# A minibinder against a fungal gamma-glutamylcyclotransferase

Target, gamma-glutamylcyclotransferase from leotiomyceta: MSDDIHWYFAYGSNMLEEVFVKRRKIQPRKYEIAAINTHTLCFNVMGVPYTDPAMGGIRLREEQEIPVYGVAYQLTSEDMHRVILTEGGGIAYNTATLTATLQRDGSSISVTTLVARHQVDRSWERLPSQRYMGLLIRGAHEKSLPIEYQERMVSQPTFEPTSSLRFRLG

Starting minibinder, 64 residues: MKPVKEFKKLLLEAKKRGADAEEYALAYQRYLARLKKEGIELSEKEQKAIERIYLYFLWAHFPH

Structure prediction before any mutation:
Amino acid sequence: MSDDIHWYFAYGSNMLEEVFVKRRKIQPRKYEIAAINTHTLCFNVMGVPYTDPAMGGIRLREEQEIPVYGVAYQLTSEDMHRVILTEGGGIAYNTATLTATLQRDGSSISVTTLVARHQVDRSWERLPSQRYMGLLIRGAHEKSLPIEYQERMVSQPTFEPTSSLRFRLG
Amino acid sequence: MKPVKEFKKLLLEAKKRGADAEEYALAYQRYLARLKKEGIELSEKEQKAIERIYLYFLWAHFPH
Repeated sequence: MSDDIHWYFAYGSNMLEEVFVKRRKIQPRKYEIAAINTHTLCFNVMGVPYTDPAMGGIRLREEQEIPVYGVAYQLTSEDMHRVILTEGGGIAYNTATLTATLQRDGSSISVTTLVARHQVDRSWERLPSQRYMGLLIRGAHEKSLPIEYQERMVSQPTFEPTSSLRFRLG
Repeated sequence: MKPVKEFKKLLLEAKKRGADAEEYALAYQRYLARLKKEGIELSEKEQKAIERIYLYFLWAHFPH
């Protein structure tokens, strides 16, 4: 019974119900708002050139950086596998087991999340697209993540492709 | 790079059928399984190209 509890920590577009529940058709058993105090949000996974230069990731946090916040979804093993598979696990991301602190009561849970597989150098970090960052902003708002974190997301510089660049992605 | 072109064609066909993320993932797994069954080993360049094609189709609709 307890061995079937699988917490998936989403810090990207999966925080948004439209993405996670409606488009991916994953029905979590429940969710909690949480932080991973050891890590911070960054954009260190190579995305799609010219439209989405970087996808989100998490890296070890420096003292002055805000911790990454997100949504811990309680999933079945089947749904956990689906998430990892369809998020590019084993390709662009590795799974990691980290400790998340629940906003509700300050308790800790063990979560599975996705971290960049190949990115250890901050010089690679690039800008998220305006469209992609918009999903993160909407998710953080929908789930009432801390206001300071929402402000960090709104202030994130973004990439906006010109109209002519869209034809190069063919 | 025959496997790279073949895989891209498979995903383009899946897109025409309205594939979702799970369908792209299954196509990827089946293609890799087929290569293994046929004894075809991918070069590092070919493997990276196939991975990038997969991520391109996956993230067009489901960014991380």

The binder's second and third helices lie against target residues Leu85, Thr86 and Ile91, with Arg23, Arg24 and Arg82 nearby. Its C-terminal tail reaches a pocket lined by the target's Tyr11, Ser13, Met55, Glu87 and Tyr93. All structures and effects on binding come from computational prediction, not from measurement.

Each mutant is built on the working design, the best so far, and compared with it.

## The third helix and tail

The mutant Y54F, L58V, P63K comes out far behind in the prediction, with no reliable placement on the target. Phe54 lacks the hydroxyl that bonds to the backbone of target Leu85, and Val58 has less reach toward target Thr86 and Glu87. Lys63 puts a flexible, charged chain where proline rests on target Met55, Tyr132 and Leu135. Any of these could be responsible.

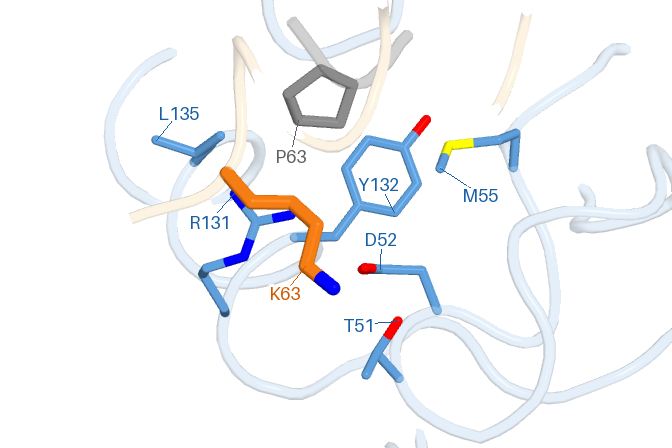
P63K, overlaid on the earlier pose near target Met55, Tyr132 and Leu135, with the old side chain gray, the new one orange and target residues blue. In every panel, a dashed line is a polar contact in that particular model; the text goes by what most predictions agree on, which may be fewer bonds.

A25H with H64Q falls behind in the prediction. His25 keeps alanine's contact with target Leu85, although binder Gln29 loses its own. The larger change is in the pocket, where His64 packs closely and hydrogen-bonds to target Tyr11, Ser13 and Glu87. Gln64 only grazes target Met55 and Tyr132, suggesting that a flexible amide substitutes poorly for the ring.

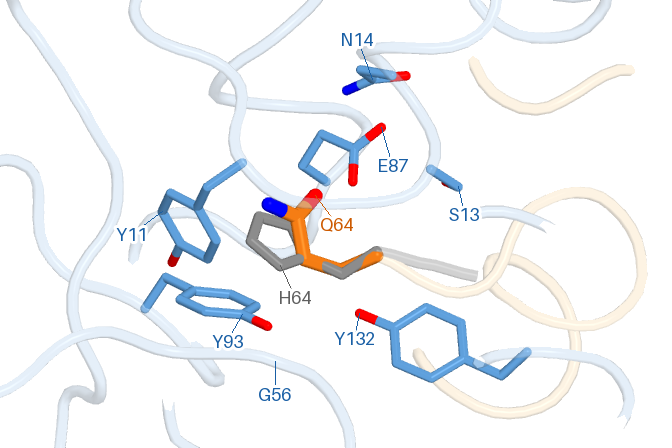
H64Q among target Tyr11, Ser13, Glu87 and Tyr93.

Q29M and W59M put the design far behind in the prediction and leave its position uncertain. Binder Gln29 normally touches target Leu85, while Trp59 covers target Gly47, Val48, Met55 and Ala92. Losing that broad aromatic face is a plausible cause, though the substitutions are not separated.

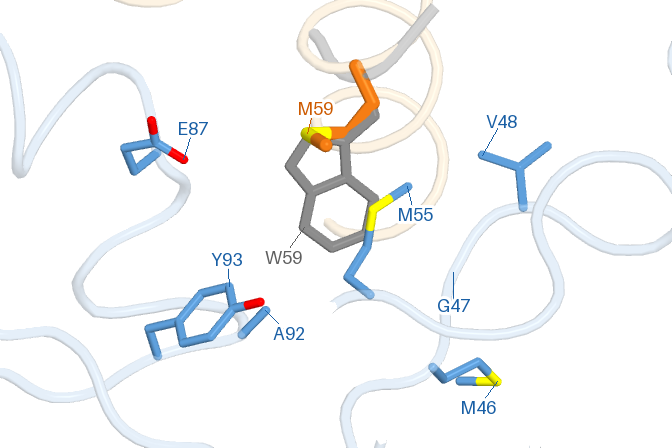
W59M, overlaid on the earlier pose beside target Val48, Met55 and Ala92.

Y56T with W59F comes out ahead in the prediction and becomes the working design. Thr56 only brushes target Val48 and Pro49, giving up tyrosine's packing and its hydrogen bond to the backbone of target Leu169. Phe59 keeps target Met55 and Ala92 and reaches Tyr93, while binder Leu55 gains target Ala92. The smaller side chains may let the helix settle differently, offsetting losses at binder Gln29, Tyr54 and Pro63.

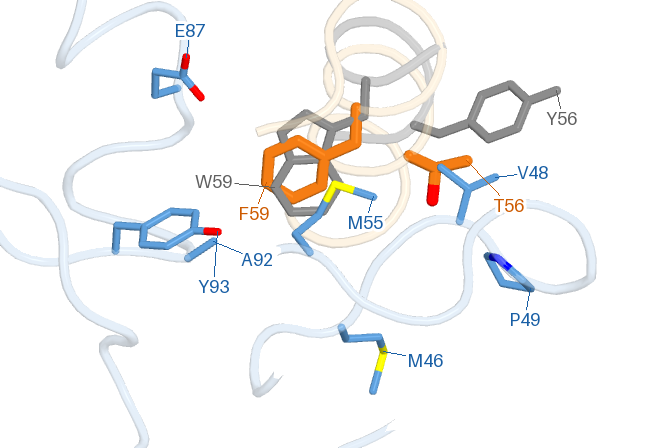
W59F and Y56T near target Val48, Met55, Ala92 and Tyr93.

## The second helix and the arginine patch

With A21E and E22N, the design drops far behind in the prediction. Glu21 keeps alanine's contact with target Thr86 and adds a salt bridge to Arg24, but neutral Asn22 loses the bridge to target Arg82. Binder His64 also loses its bond to target Tyr11. An acid at position 21 apparently does not replace one at 22.

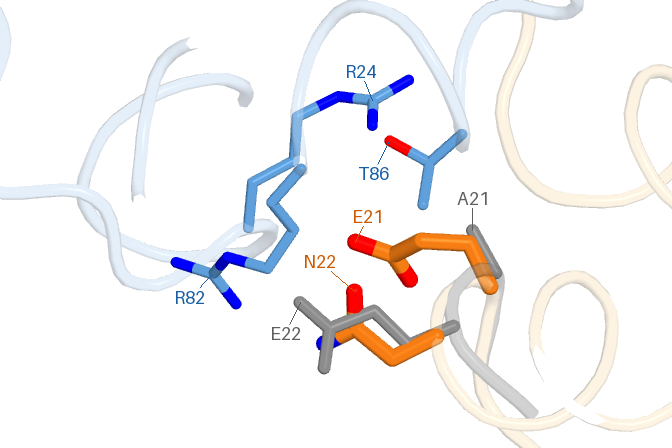
A21E and E22N facing target Arg24, Arg82 and Thr86.

A21M with E51I also lands far behind in the prediction, without a dependable binding mode. Methionine may crowd the spot where binder Ala21 meets target Thr86. Ile51 removes a charge beside target Ile91 and favors a helix less than glutamate does. Their shares of the loss are unknown.

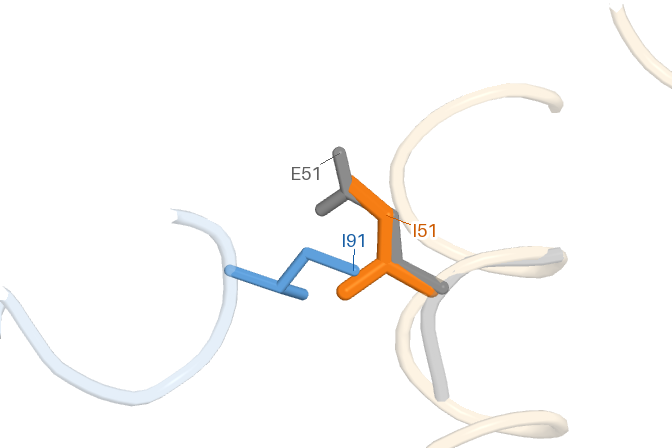
E51I, overlaid on the earlier pose next to target Ile91.

## The tail and adjoining helical face

The prediction places L26E, A60E, F62G far behind. Neither Glu26 nor Glu60 makes a lasting contact, and Gly62 abandons phenylalanine's packing against target Arg23 and Arg24. Binder Leu58, Phe59 and Pro63 lose contacts too, perhaps because glycine loosens the tail or the new charges disturb the helices.

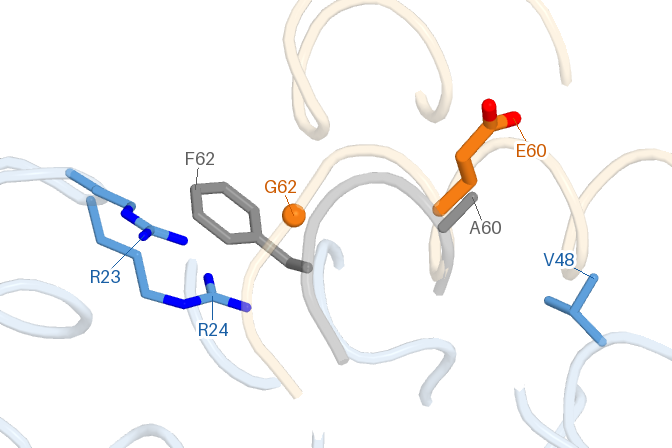
F62G and A60E near target Arg23, Arg24 and Val48.

L55D, F62W and H64N together come out far behind in the prediction, and no convincing complex forms. Asp55 brings charge to the spot where leucine packs on target Ile91 and Ala92. Trp62 adds bulk beside the target's arginines, and Asn64 removes the ring from the pocket. Each is a credible liability.

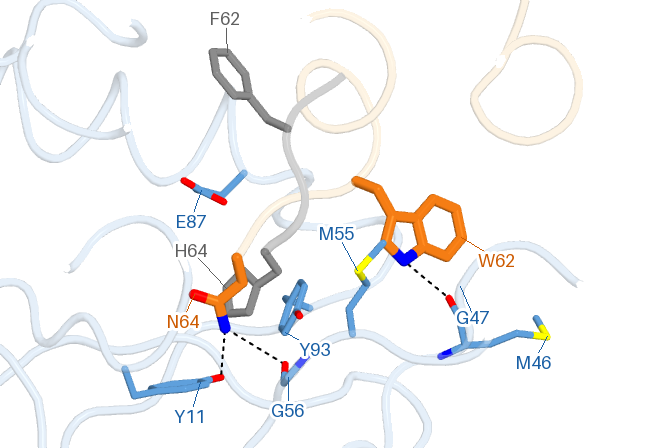
H64N and F62W with target Tyr11, Met55, Glu87 and Tyr93.

L55M with F59L trails far behind in the prediction, again with uncertain docking. Both binder positions remain hydrophobic, so shape probably matters on the surface formed by target Met55, Ile91, Ala92 and Tyr93. As with W59M, the loss accompanies removal of the aromatic ring at binder position 59.

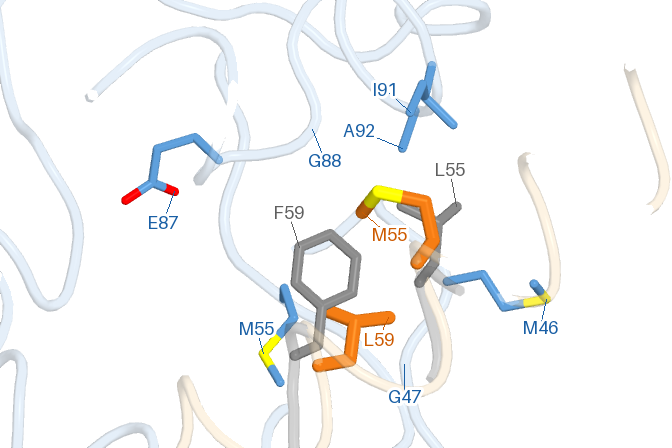
F59L and L55M near target Met55, Ile91 and Ala92.

## The polar edge and Ile91

The combination E22D, R30N, F62N moves ahead in the prediction and is carried forward. Asp22 retains the salt bridge to target Arg82 with a shorter side chain, though it sheds glutamate's packing. Asn30, like the arginine before it, has no steady target contact, and Asn62 only skims the arginines that phenylalanine packed against. Binder Tyr54 regains its bond to the backbone of target Leu85, and Pro63 regains target Leu135. No single substitution can be credited, but position 62 evidently need not be aromatic.

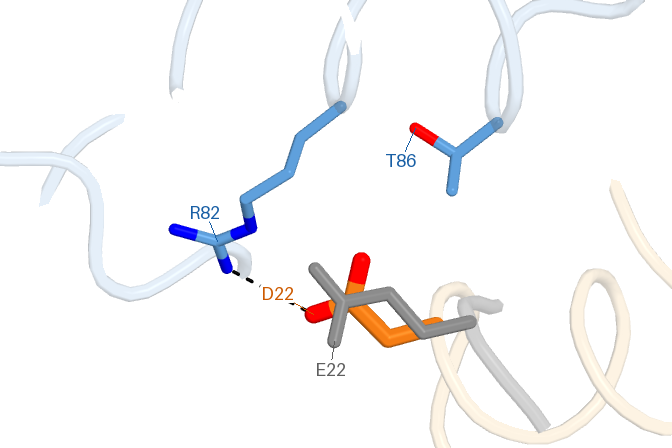
E22D beside target Arg82 and Thr86.

Y28H with H61V comes out ahead in the prediction, giving the next working design. His28 touches target Ile91 more lightly than tyrosine does, and Val61, like the histidine it replaces, only grazes target Arg23. The gains appear elsewhere: binder Asp22 adds a salt bridge to target Arg24, Asn62 bonds to the backbone of target Thr86, and Phe59 packs on target Ala92. Smaller side chains may allow this reseating, despite some lost packing at binder Pro63 and His64.

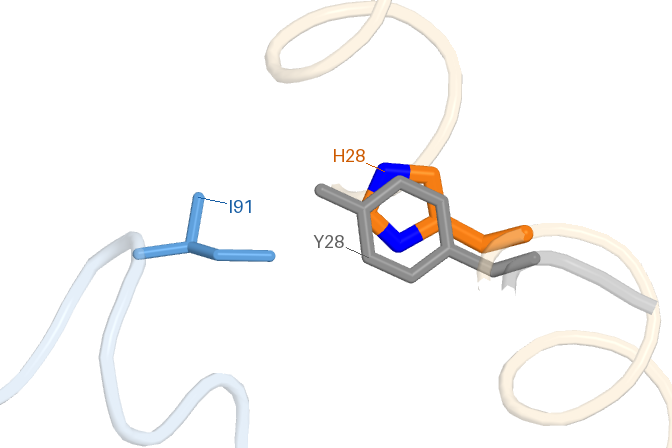
Y28H next to target Ile91.

## The Leu85 contact and outlying positions

K5E with Q29L slips behind in the prediction. Binder position 5 lies away from the target, and Leu29 packs on target Leu85 as glutamine does. Binder His64 loses its packing on target Glu87, but the local contacts do not explain why.

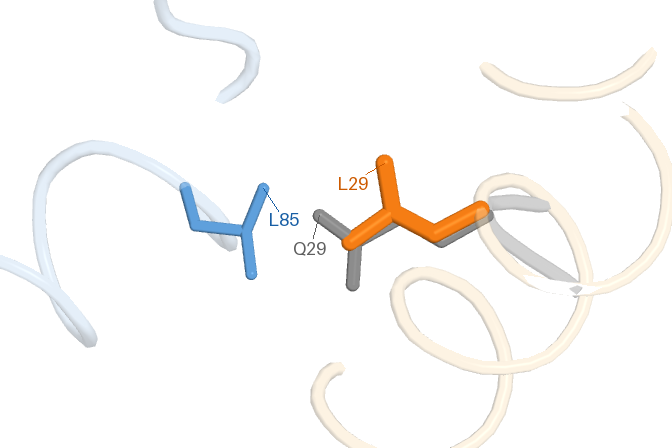
Q29L beside target Leu85.

Paired with K45R, Q29L comes out about level in the prediction, so the working design stays. Leu29 again meets target Leu85, and Arg45 preserves a positive charge outside the interface. A more hydrophobic residue at position 29 brings no evident benefit.

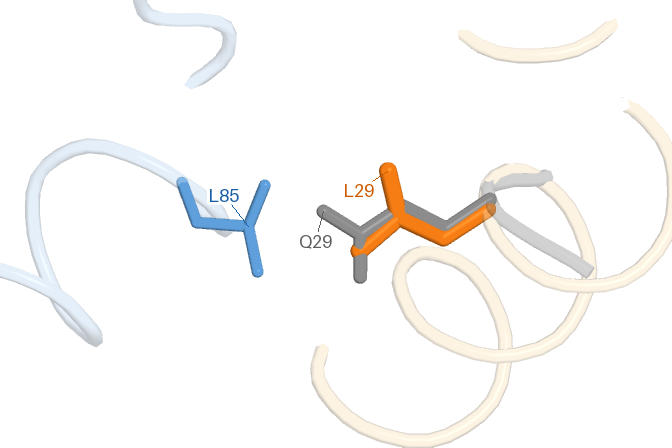
Q29L against target Leu85.

## The arginine patch and hydrophobic face

D22Q with L55V finishes far behind in the prediction. Gln22 trades salt bridges with target Arg24 and Arg82 for a hydrogen bond to Arg82. The shorter Val55 keeps target Ile91 but no longer reaches Ala92. Binder Asn62 and His64 lose contacts with target Glu87, and a new bridge from binder Glu51 to target Arg117 does not compensate. Together with the E22N mutant, this suggests that charge matters at position 22.

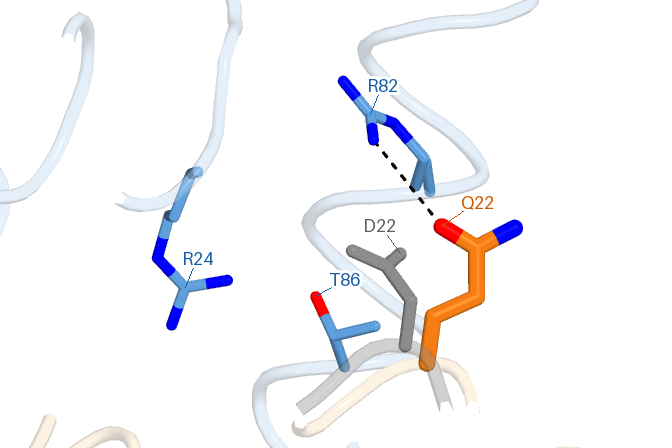
D22Q facing target Arg24, Arg82 and Thr86.

## The first helix and following loop

K5E with L12R is roughly even in the prediction and is not retained. Both positions lie on the binder's first helix, clear of the target, and a new bond from binder Arg52 to the backbone of target Met46 makes little difference. K5E alone is therefore unlikely to explain the earlier setback with Q29L.

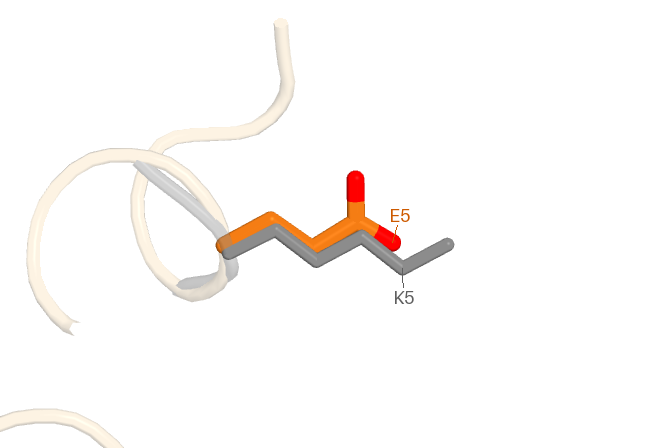
K5E, with no target residue close enough to be drawn.

L12R with E41V likewise leaves the prediction essentially unchanged, and the working design stands. Neither binder position contacts the target steadily before or after, which probably explains the tolerance of altered charge.

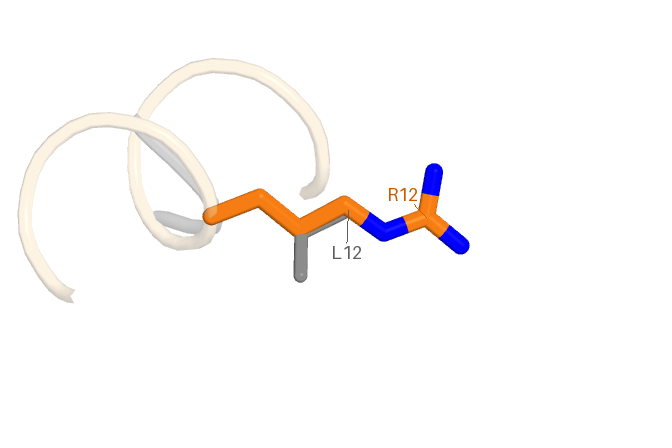
L12R, with no target residue within drawing range.

## The third helix at Met46 and Thr86

R52I and L58P come out far behind in the prediction, with no trustworthy bound arrangement. Isoleucine cannot reproduce the hydrogen bond from binder Arg52, which packs on target Met46, to the backbone of target Gly47. Proline replaces the leucine resting on target Thr86 and may also distort the helix leading into the tail.

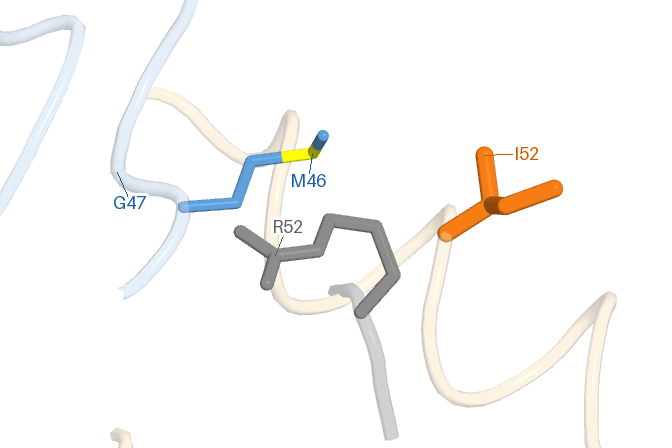
R52I near target Met46 and Gly47.

## What the target wants

The best design carries E22D, Y28H, R30N, Y56T, W59F, H61V and F62N. It comes out far ahead of the start in the prediction, with a confidently modelled interface.

Final sequence: MKPVKEFKKLLLEAKKRGADADEYALAHQNYLARLKKEGIELSEKEQKAIERIYLTFLFAVNPH

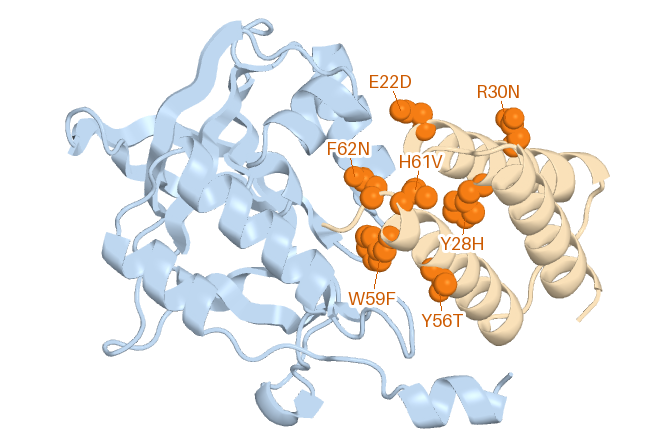
The final complex, with the target pale blue, the binder pale orange and side chains that differ from the start as orange spheres.

Because substitutions are tested in groups, preferences at single positions remain inferences. The predictions favor a tail ending in Pro63 and His64, with proline against target Met55 and Tyr132 and histidine bonded to target Tyr11, Ser13 and Glu87. A small polar residue suits binder position 62, where asparagine bonds to target Thr86 and Glu87.

On the third helix, the predictions favor an aromatic ring at 59, leucines at 55 and 58, and the hydrogen-bonding side chains of Arg52 and Tyr54. The second helix does best with a small residue at 21 and an acid at 22, facing target Arg24 and Arg82. Binder positions 28, 56 and 61 accept smaller side chains, and the outlying substitutions offer no predicted gain.

The changes to avoid are neutralizing position 22, replacing the rings at 59 or 64 with nonaromatic side chains, shortening or charging Leu55, and putting proline in the third helix.